The target is an ArnR1-like winged helix-turn-helix domain-containing protein from Myxococcota.

Target sequence: MNGFADTQALPLLRLIVELRDADIPSNAVYLAAVSEYDHDAIDACLALLEAEQLICWSARGEQWTPTLRGLAIALNLPSFELGKPSFASSSSVKVA

Starting nanobody, numbered sequentially along the chain: EVQLVESGGGLVQAGGSLRLSCVASGITVSEEILAWYRQPPGNERDWVATIIKNFIRYADSVKGRFTVSRDNAKNTLYLQMNSLEPEDTATYYCWDFDNKIWGQGTLVTVSS

Predicted starting complex, target first:
Amino acid sequence: MNGFADTQALPLLRLIVELRDADIPSNAVYLAAVSEYDHDAIDACLALLEAEQLICWSARGEQWTPTLRGLAIALNLPSFELGKPSFASSSSVKVA
Amino acid sequence: EVQLVESGGGLVQAGGSLRLSCVASGITVSEEILAWYRQPPGNERDWVATIIKNFIRYADSVKGRFTVSRDNAKNTLYLQMNSLEPEDTATYYCWDFDNKIWGQGTLVTVSS
């Protein structure tokens, strides 16, 4: 099951972004309505995506929304530190 | 009373084309979440495509070969099926998500 979710989670993340761009709510019902996935598969994929901090639940919109990291991954954008330098190193120094 | 009536099914050779129609009454096709499903002989119903407003999504197995459209004046949803394969043989159904209503289905048989 977890292995199945690992292979299908990225396609579901991309679907969430696709629905957001179309102004269609990304809840479990609509995700099932526009995909081949059954509800159990969707729930497993959503749990994985949330655990990886790629999506978060919007209580106000009653839907899943991609995080900035999730959006970058869905769009296959390069992962890099933004302007880091100083702001990224400031973050690191703060923690350490 | 909401009703969906499919038509346009038939026998066609592999590589051929068919256009299915789903005529709706009691709803407005442009305002509904509508889908095409298909049930191969002896198998479960499989999702084919869904239309929500101007958003259309297709199952991977039919993407690039099937096209959904609608004619609001005739209150009709269409499924244009091109490059048909024997694996596309099934009874095709129209589905309304909000009202939870199926049509009666129309049989498509694709021969090799």

Every structure and outcome here reflects a model's prediction of the interface, not a laboratory measurement.

Trial 1 is F55Y. Binder Phe55, in CDR2, rests against target Glu18, Leu19, Ala22 and Val34. The mutation is thought to leave the binder about as able to bind the target, so the parent sequence stays. Tyr55 adds a hydrogen bond to target Glu18 and reaches Ile24, but binder Ala59 loses target Glu36, perhaps offsetting the gain.

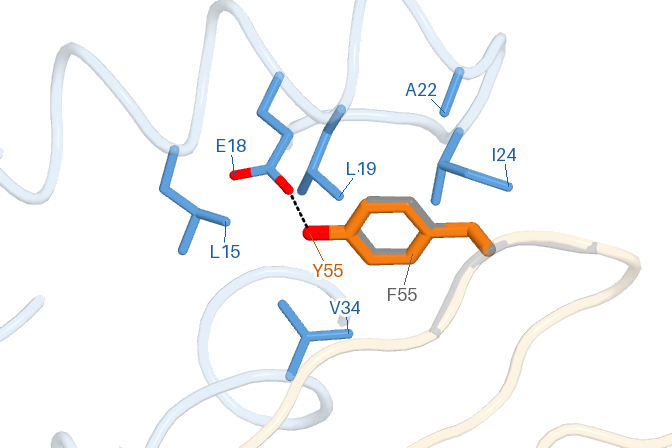
F55Y, with the old side chain in gray, the new in orange, and target residues including Glu18, Leu19 and Ile24 in blue. Each close-up shows one of several predicted models, with close polar atoms joined by dashes; the text counts only contacts that most of the models share.

Trial 2 is F97V, in CDR3, where binder Phe97 touches target Ala33. Per the model, F97V probably enhances recognition of the target, and it enters the parent sequence. Val97 still meets Ala33, so a compact hydrophobic group may simply fit this helix more comfortably than a ring.

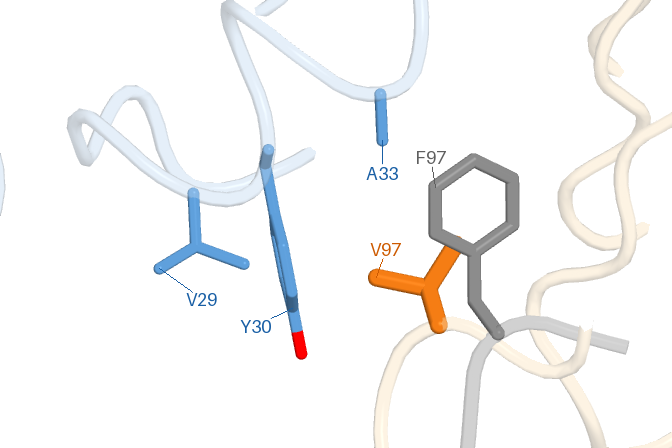
F97V beside target Val29, Tyr30 and Ala33.

Trial 3 is T50N. Binder Thr50, in CDR2, hydrogen-bonds to the backbone of target Ala33 and nestles against Ala33 and Val34. The predicted effect is a large impairment, and T50N is dropped. The model cannot place the variant reliably. Asparagine is also polar, but may lack the shape to form that bond while filling the same space.

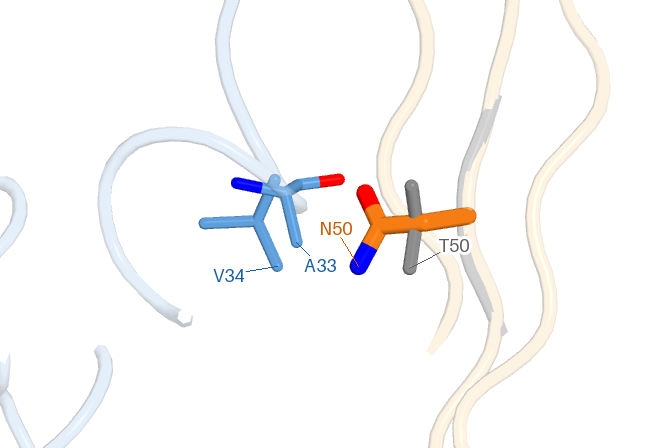
T50N, overlaid on the parent pose, near target Ala33 and Val34.

Trial 4 is F55Y/A59P, both in CDR2. Binder Phe55 currently touches target Glu18, Leu19, Ala22 and Ile24, while binder Ala59 touches target Glu36. Against the parent sequence, the variant wins on predicted affinity, and both mutations are kept. Tyr55 adds a hydrogen bond to Glu18 and contact with target Val34. Pro59 stays against Glu36 and may stiffen the local backbone. F55Y alone was neutral on an earlier parent, which hints at a role for proline, but this trial does not separate the two.

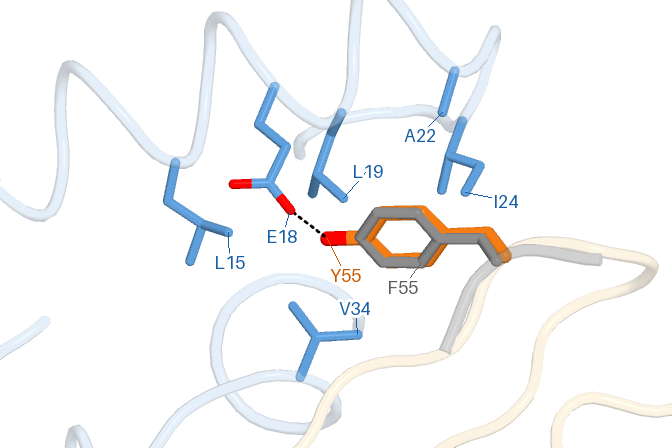
F55Y among target Glu18, Leu19, Ala22, Ile24 and Val34.

Trial 5 is I33F/Y55N. Binder Ile33, in CDR1, leans on target Tyr30, and binder Tyr55 bonds to target Glu18 while covering the neighboring hydrophobic patch. The variant's modelled affinity decreases sharply, and neither mutation is kept. No dependable complex emerges. Asparagine may cover too little of the patch, or phenylalanine may crowd Tyr30.

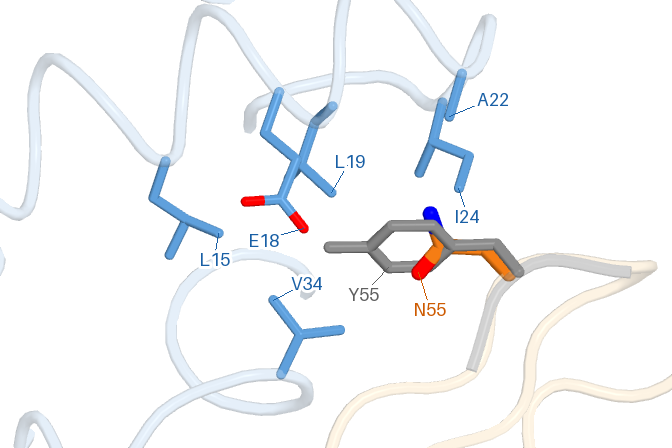
Y55N, overlaid on the parent pose, facing target Glu18, Leu19, Ala22 and Ile24.

Trial 6 is T50V, replacing the binder threonine that bonds to the backbone of target Ala33. This is thought to leave the binder far less able to bind, and Thr50 stays. The variant's position on the target is uncertain. Valine has nearly the shape of threonine but no hydroxyl, which suggests that the hydrogen bond matters.

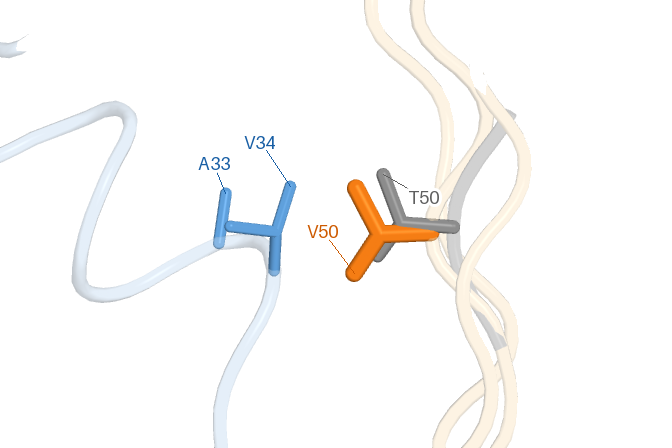
T50V, superimposed on the parent pose, beside target Ala33 and Val34.

Trial 7 is R57I. Binder Arg57, in CDR2, forms a salt bridge with target Glu18, bonds to the backbone of Val34, and lies against Leu15 and Val34. Per the model, R57I probably impairs recognition severely, so it is discarded. No reliable arrangement is found. Isoleucine can supply neither the charge nor the side-chain hydrogen bond, a likely cause.

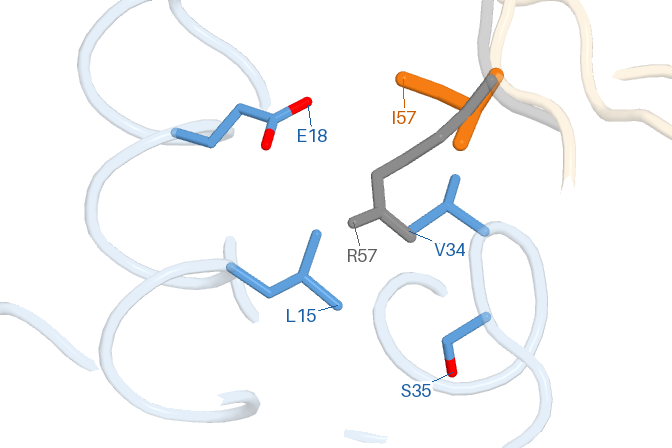
R57I, overlaid on the parent pose, with target Leu15, Glu18, Val34 and Ser35.

Trial 8 is V97D. In the current parent, binder Val97 touches both Tyr30 and Ala33 of the target. The computed verdict is a large impairment, and Val97 stays. Asp97 only grazes target Val29 and Ala33. Binder Trp47 loses its hydrogen bond to the Ala33 backbone, binder Asp98 loses its bond to Tyr30, and binder Pro59 leaves target Glu36, although binder Ile52 gains target Val34. A charge is probably costly against this nonpolar surface, especially next to Asp98.

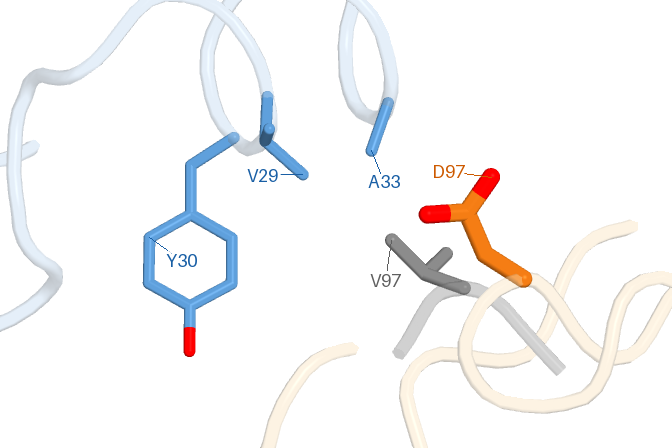
V97D near target Val29, Tyr30 and Ala33.

Trial 9 is P59S, where binder Pro59 meets Glu36 in a target loop. Against the parent sequence, the variant loses on predicted affinity and is set aside. Ser59 still touches Glu36, but binder Tyr55 loses target Val34. A more flexible backbone may hold CDR2 less precisely.

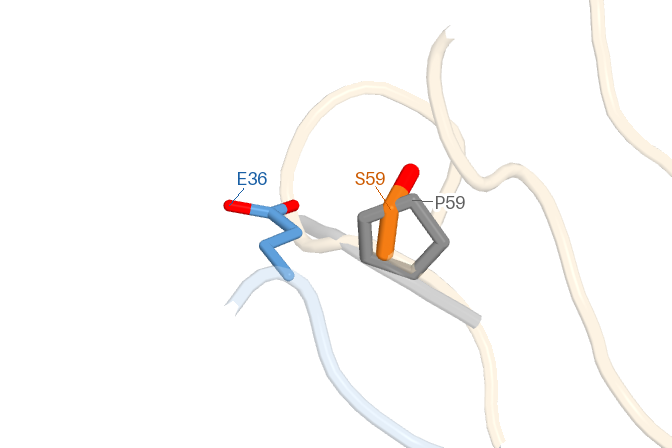
P59S next to target Glu36.

Trial 10 is V97T, at the binder valine lying against target Tyr30 and Ala33. The variant's expected affinity decreases, and the parent sequence is unchanged. Thr97 makes no consistent contact, binder Trp47 loses its bond to the Ala33 backbone, and binder Asp98 parts from Tyr30. Since threonine and valine are similar in size, polarity is the likely problem.

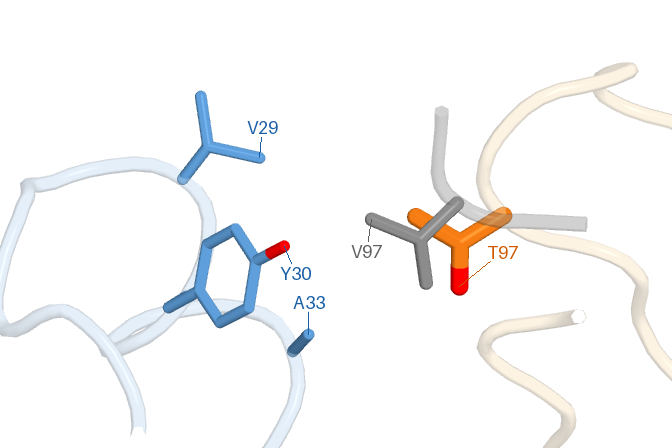
V97T facing target Val29, Tyr30 and Ala33.

Trial 11 is T50F/I52Y. Binder Thr50 sits against target Ala33 and Val34, and its CDR2 neighbor Ile52 touches target Ile24. The pair is thought to leave the binder much less able to bind and is dropped. The model settles on no trustworthy placement. Losing the threonine hydroxyl could be enough, though either ring might also crowd the interface.

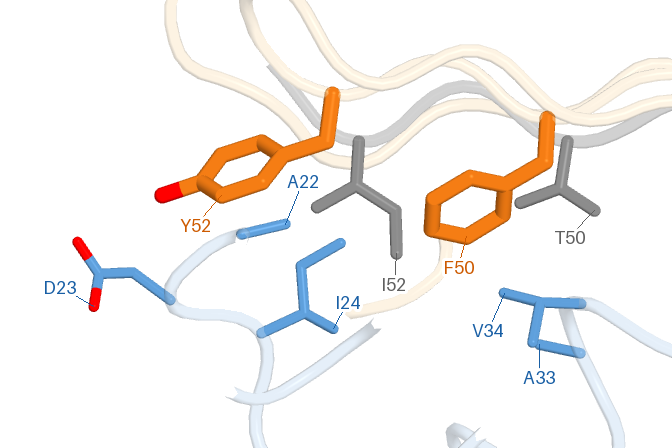
T50F/I52Y with target Ala22, Asp23, Ile24, Ala33 and Val34.

Trial 12 is T50H/Y55L. Binder Thr50 and Tyr55 hydrogen-bond to the target's Ala33 backbone and Glu18, respectively. Per the model, the pair probably impairs recognition greatly, and neither mutation is retained. The placement is too uncertain to read contacts from. Histidine may be too bulky, and leucine lacks tyrosine's hydroxyl and broad face, but their effects cannot be separated.

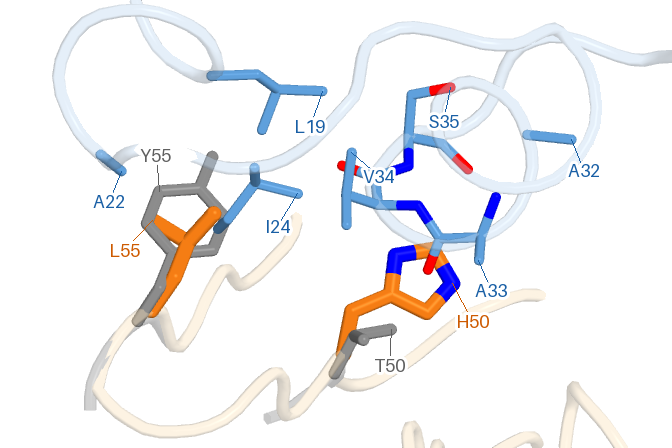
T50H/Y55L, overlaid on the parent pose, near target Leu19, Ile24, Ala33 and Val34.

Trial 13 is I52F/Y55I. Binder Ile52 and Tyr55 share target Ile24, and the tyrosine also reaches target Glu18, Leu19, Ala22 and Val34. The prediction is a severe impairment, so the parent sequence stands. No well-defined complex results. Exchanging the places of a ring and a branched side chain may spoil the fit even though both are hydrophobic.

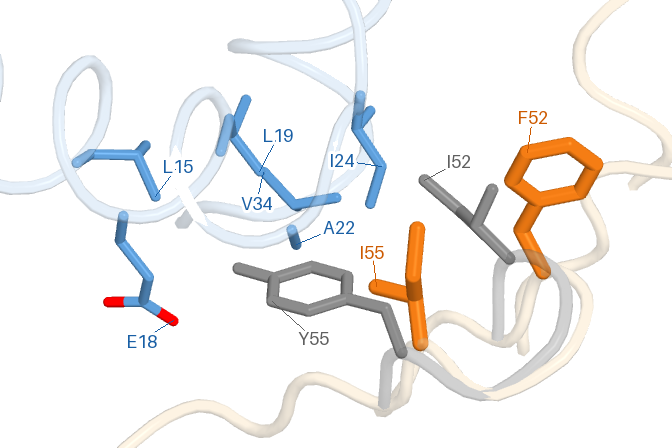
I52F/Y55I, superimposed on the parent pose, by target Glu18, Leu19, Ala22 and Ile24.

Trial 14 is T50Y, at the binder threonine that contacts target Ala33 and Val34. Against the parent sequence, the variant loses heavily on modelled affinity and is discarded. It cannot be positioned with confidence. Tyrosine has a hydroxyl, but probably carries it too far out to replace threonine's bond to the target backbone.

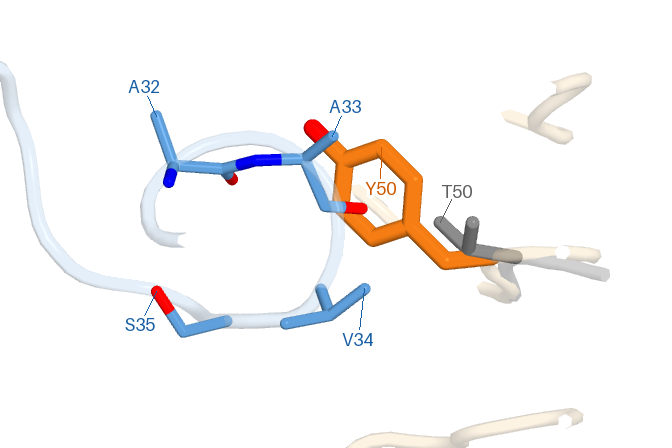
T50Y, overlaid on the parent pose, along target Ala32, Ala33, Val34 and Ser35.

Trial 15 is Y55F/V97F, restoring two starting residues. Binder Tyr55 bonds to target Glu18, and binder Val97 touches target Tyr30 and Ala33. The variant's predicted affinity decreases, so Tyr55 and Val97 remain. Phe55 keeps the packing without the hydrogen bond, Phe97 touches only Ala33, and binder Asp98 loses its hold on Tyr30. This agrees with the preference for valine in trial 2, although the missing hydroxyl may contribute.

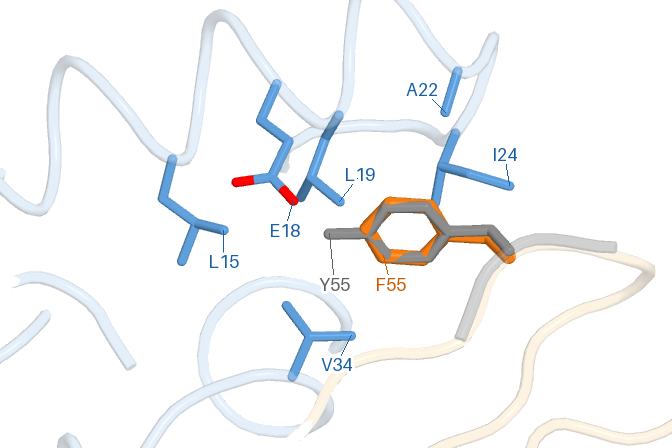
Y55F among target Glu18, Leu19, Ala22, Ile24 and Val34.

Trial 16 is I33M, where binder Ile33 touches only target Tyr30. The mutation is thought to leave the binder better able to bind, and it joins the parent sequence. Met33 keeps Tyr30 and also reaches target Ala33. Its longer, flexible side chain probably follows the helix surface more closely.

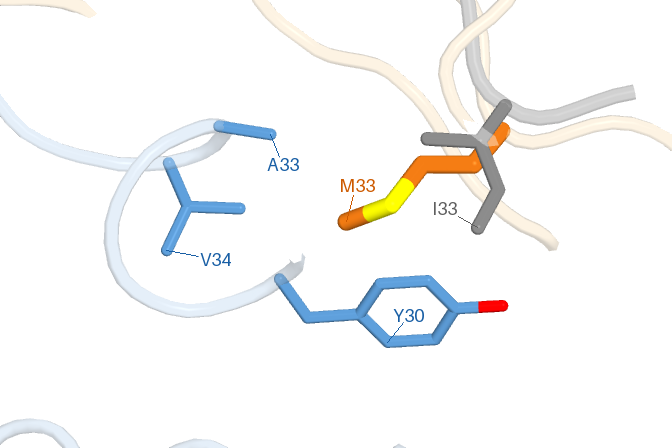
I33M beside target Tyr30, Ala33 and Val34.

Trial 17 is D98I. Binder Asp98, in CDR3, lies against target Tyr30 and hydrogen-bonds to it. Per the model, D98I probably impairs recognition, and Asp98 stays. Ile98 still touches Tyr30 but cannot bond to it, and binder Met33 loses target Ala33. Hydrophobic contact alone seems not to replace the polar interaction.

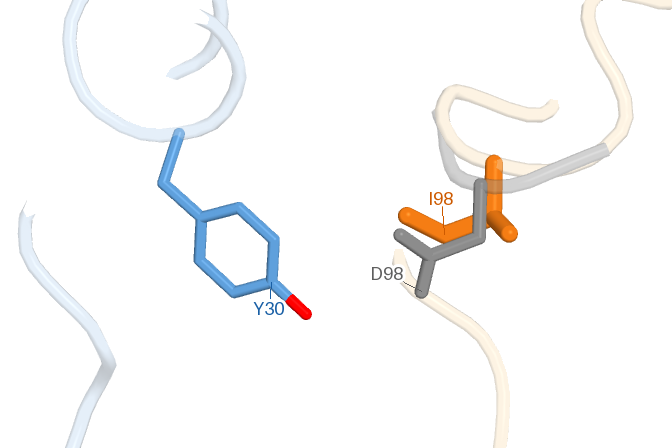
D98I next to target Tyr30.

Trial 18 is I52V, where binder Ile52 meets Ile24 in a target loop. The computed verdict is a probable wash, so Ile52 is retained. Val52 makes the same contact, suggesting that isoleucine's extra carbon adds little.

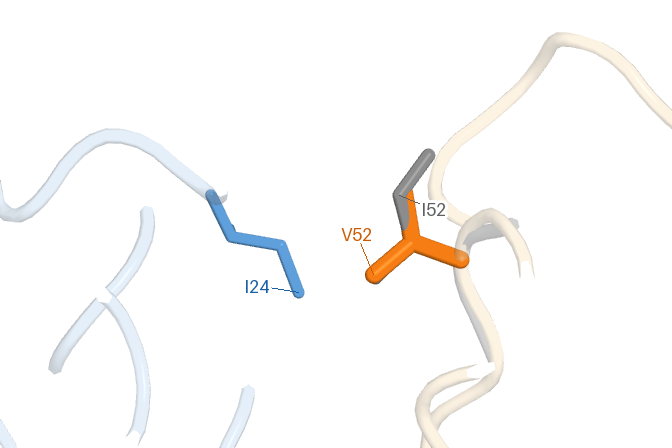
I52V next to target Ile24.

The best design overall carries I33M/F55Y/A59P/F97V. It is predicted to bind far better than the starting nanobody, with a confidently modelled interface.

Final sequence: EVQLVESGGGLVQAGGSLRLSCVASGITVSEEMLAWYRQPPGNERDWVATIIKNYIRYPDSVKGRFTVSRDNAKNTLYLQMNSLEPEDTATYYCWDVDNKIWGQGTLVTVSS

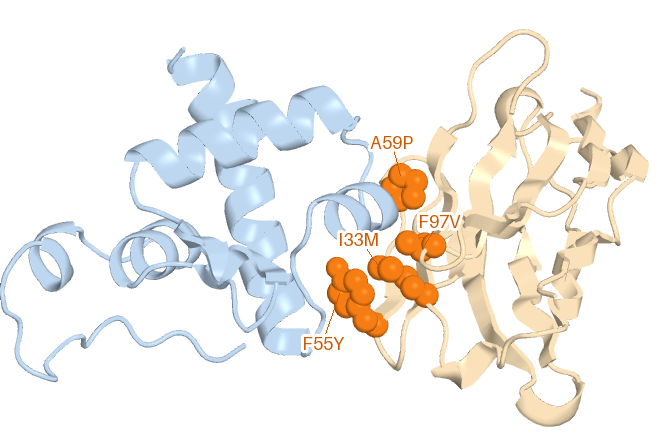
The final complex, with the target in pale blue, the binder in pale orange, and the side chains changed by I33M/F55Y/A59P/F97V as orange spheres.

The predictions favor a binder anchored by CDR2 and framework Trp47. Binder Thr50 and Trp47 bond to the backbone of target Ala33, while binder Arg57 bonds to the backbone of target Val34 and pairs with Glu18. Position 50 appears to need threonine's small, branched shape and hydroxyl together, and position 57 a long, positively charged side chain. Trp47 is untested.

Around that core, the model favors tyrosine at binder position 55, spanning target Glu18 and the adjacent hydrophobic patch, together with proline at 59 and isoleucine or valine at 52. Facing target Tyr30 and Ala33, it prefers a flexible methionine at binder position 33, a compact nonpolar valine at 97 and a hydrogen-bonding aspartate at 98.

The predictions argue against replacing binder Thr50 or Arg57, putting a polar or bulky residue at 97, or using serine at 59 or isoleucine at 98. Rings at 33 or 52 and nonaromatic residues at 55 also look risky, though that evidence comes only from paired mutations.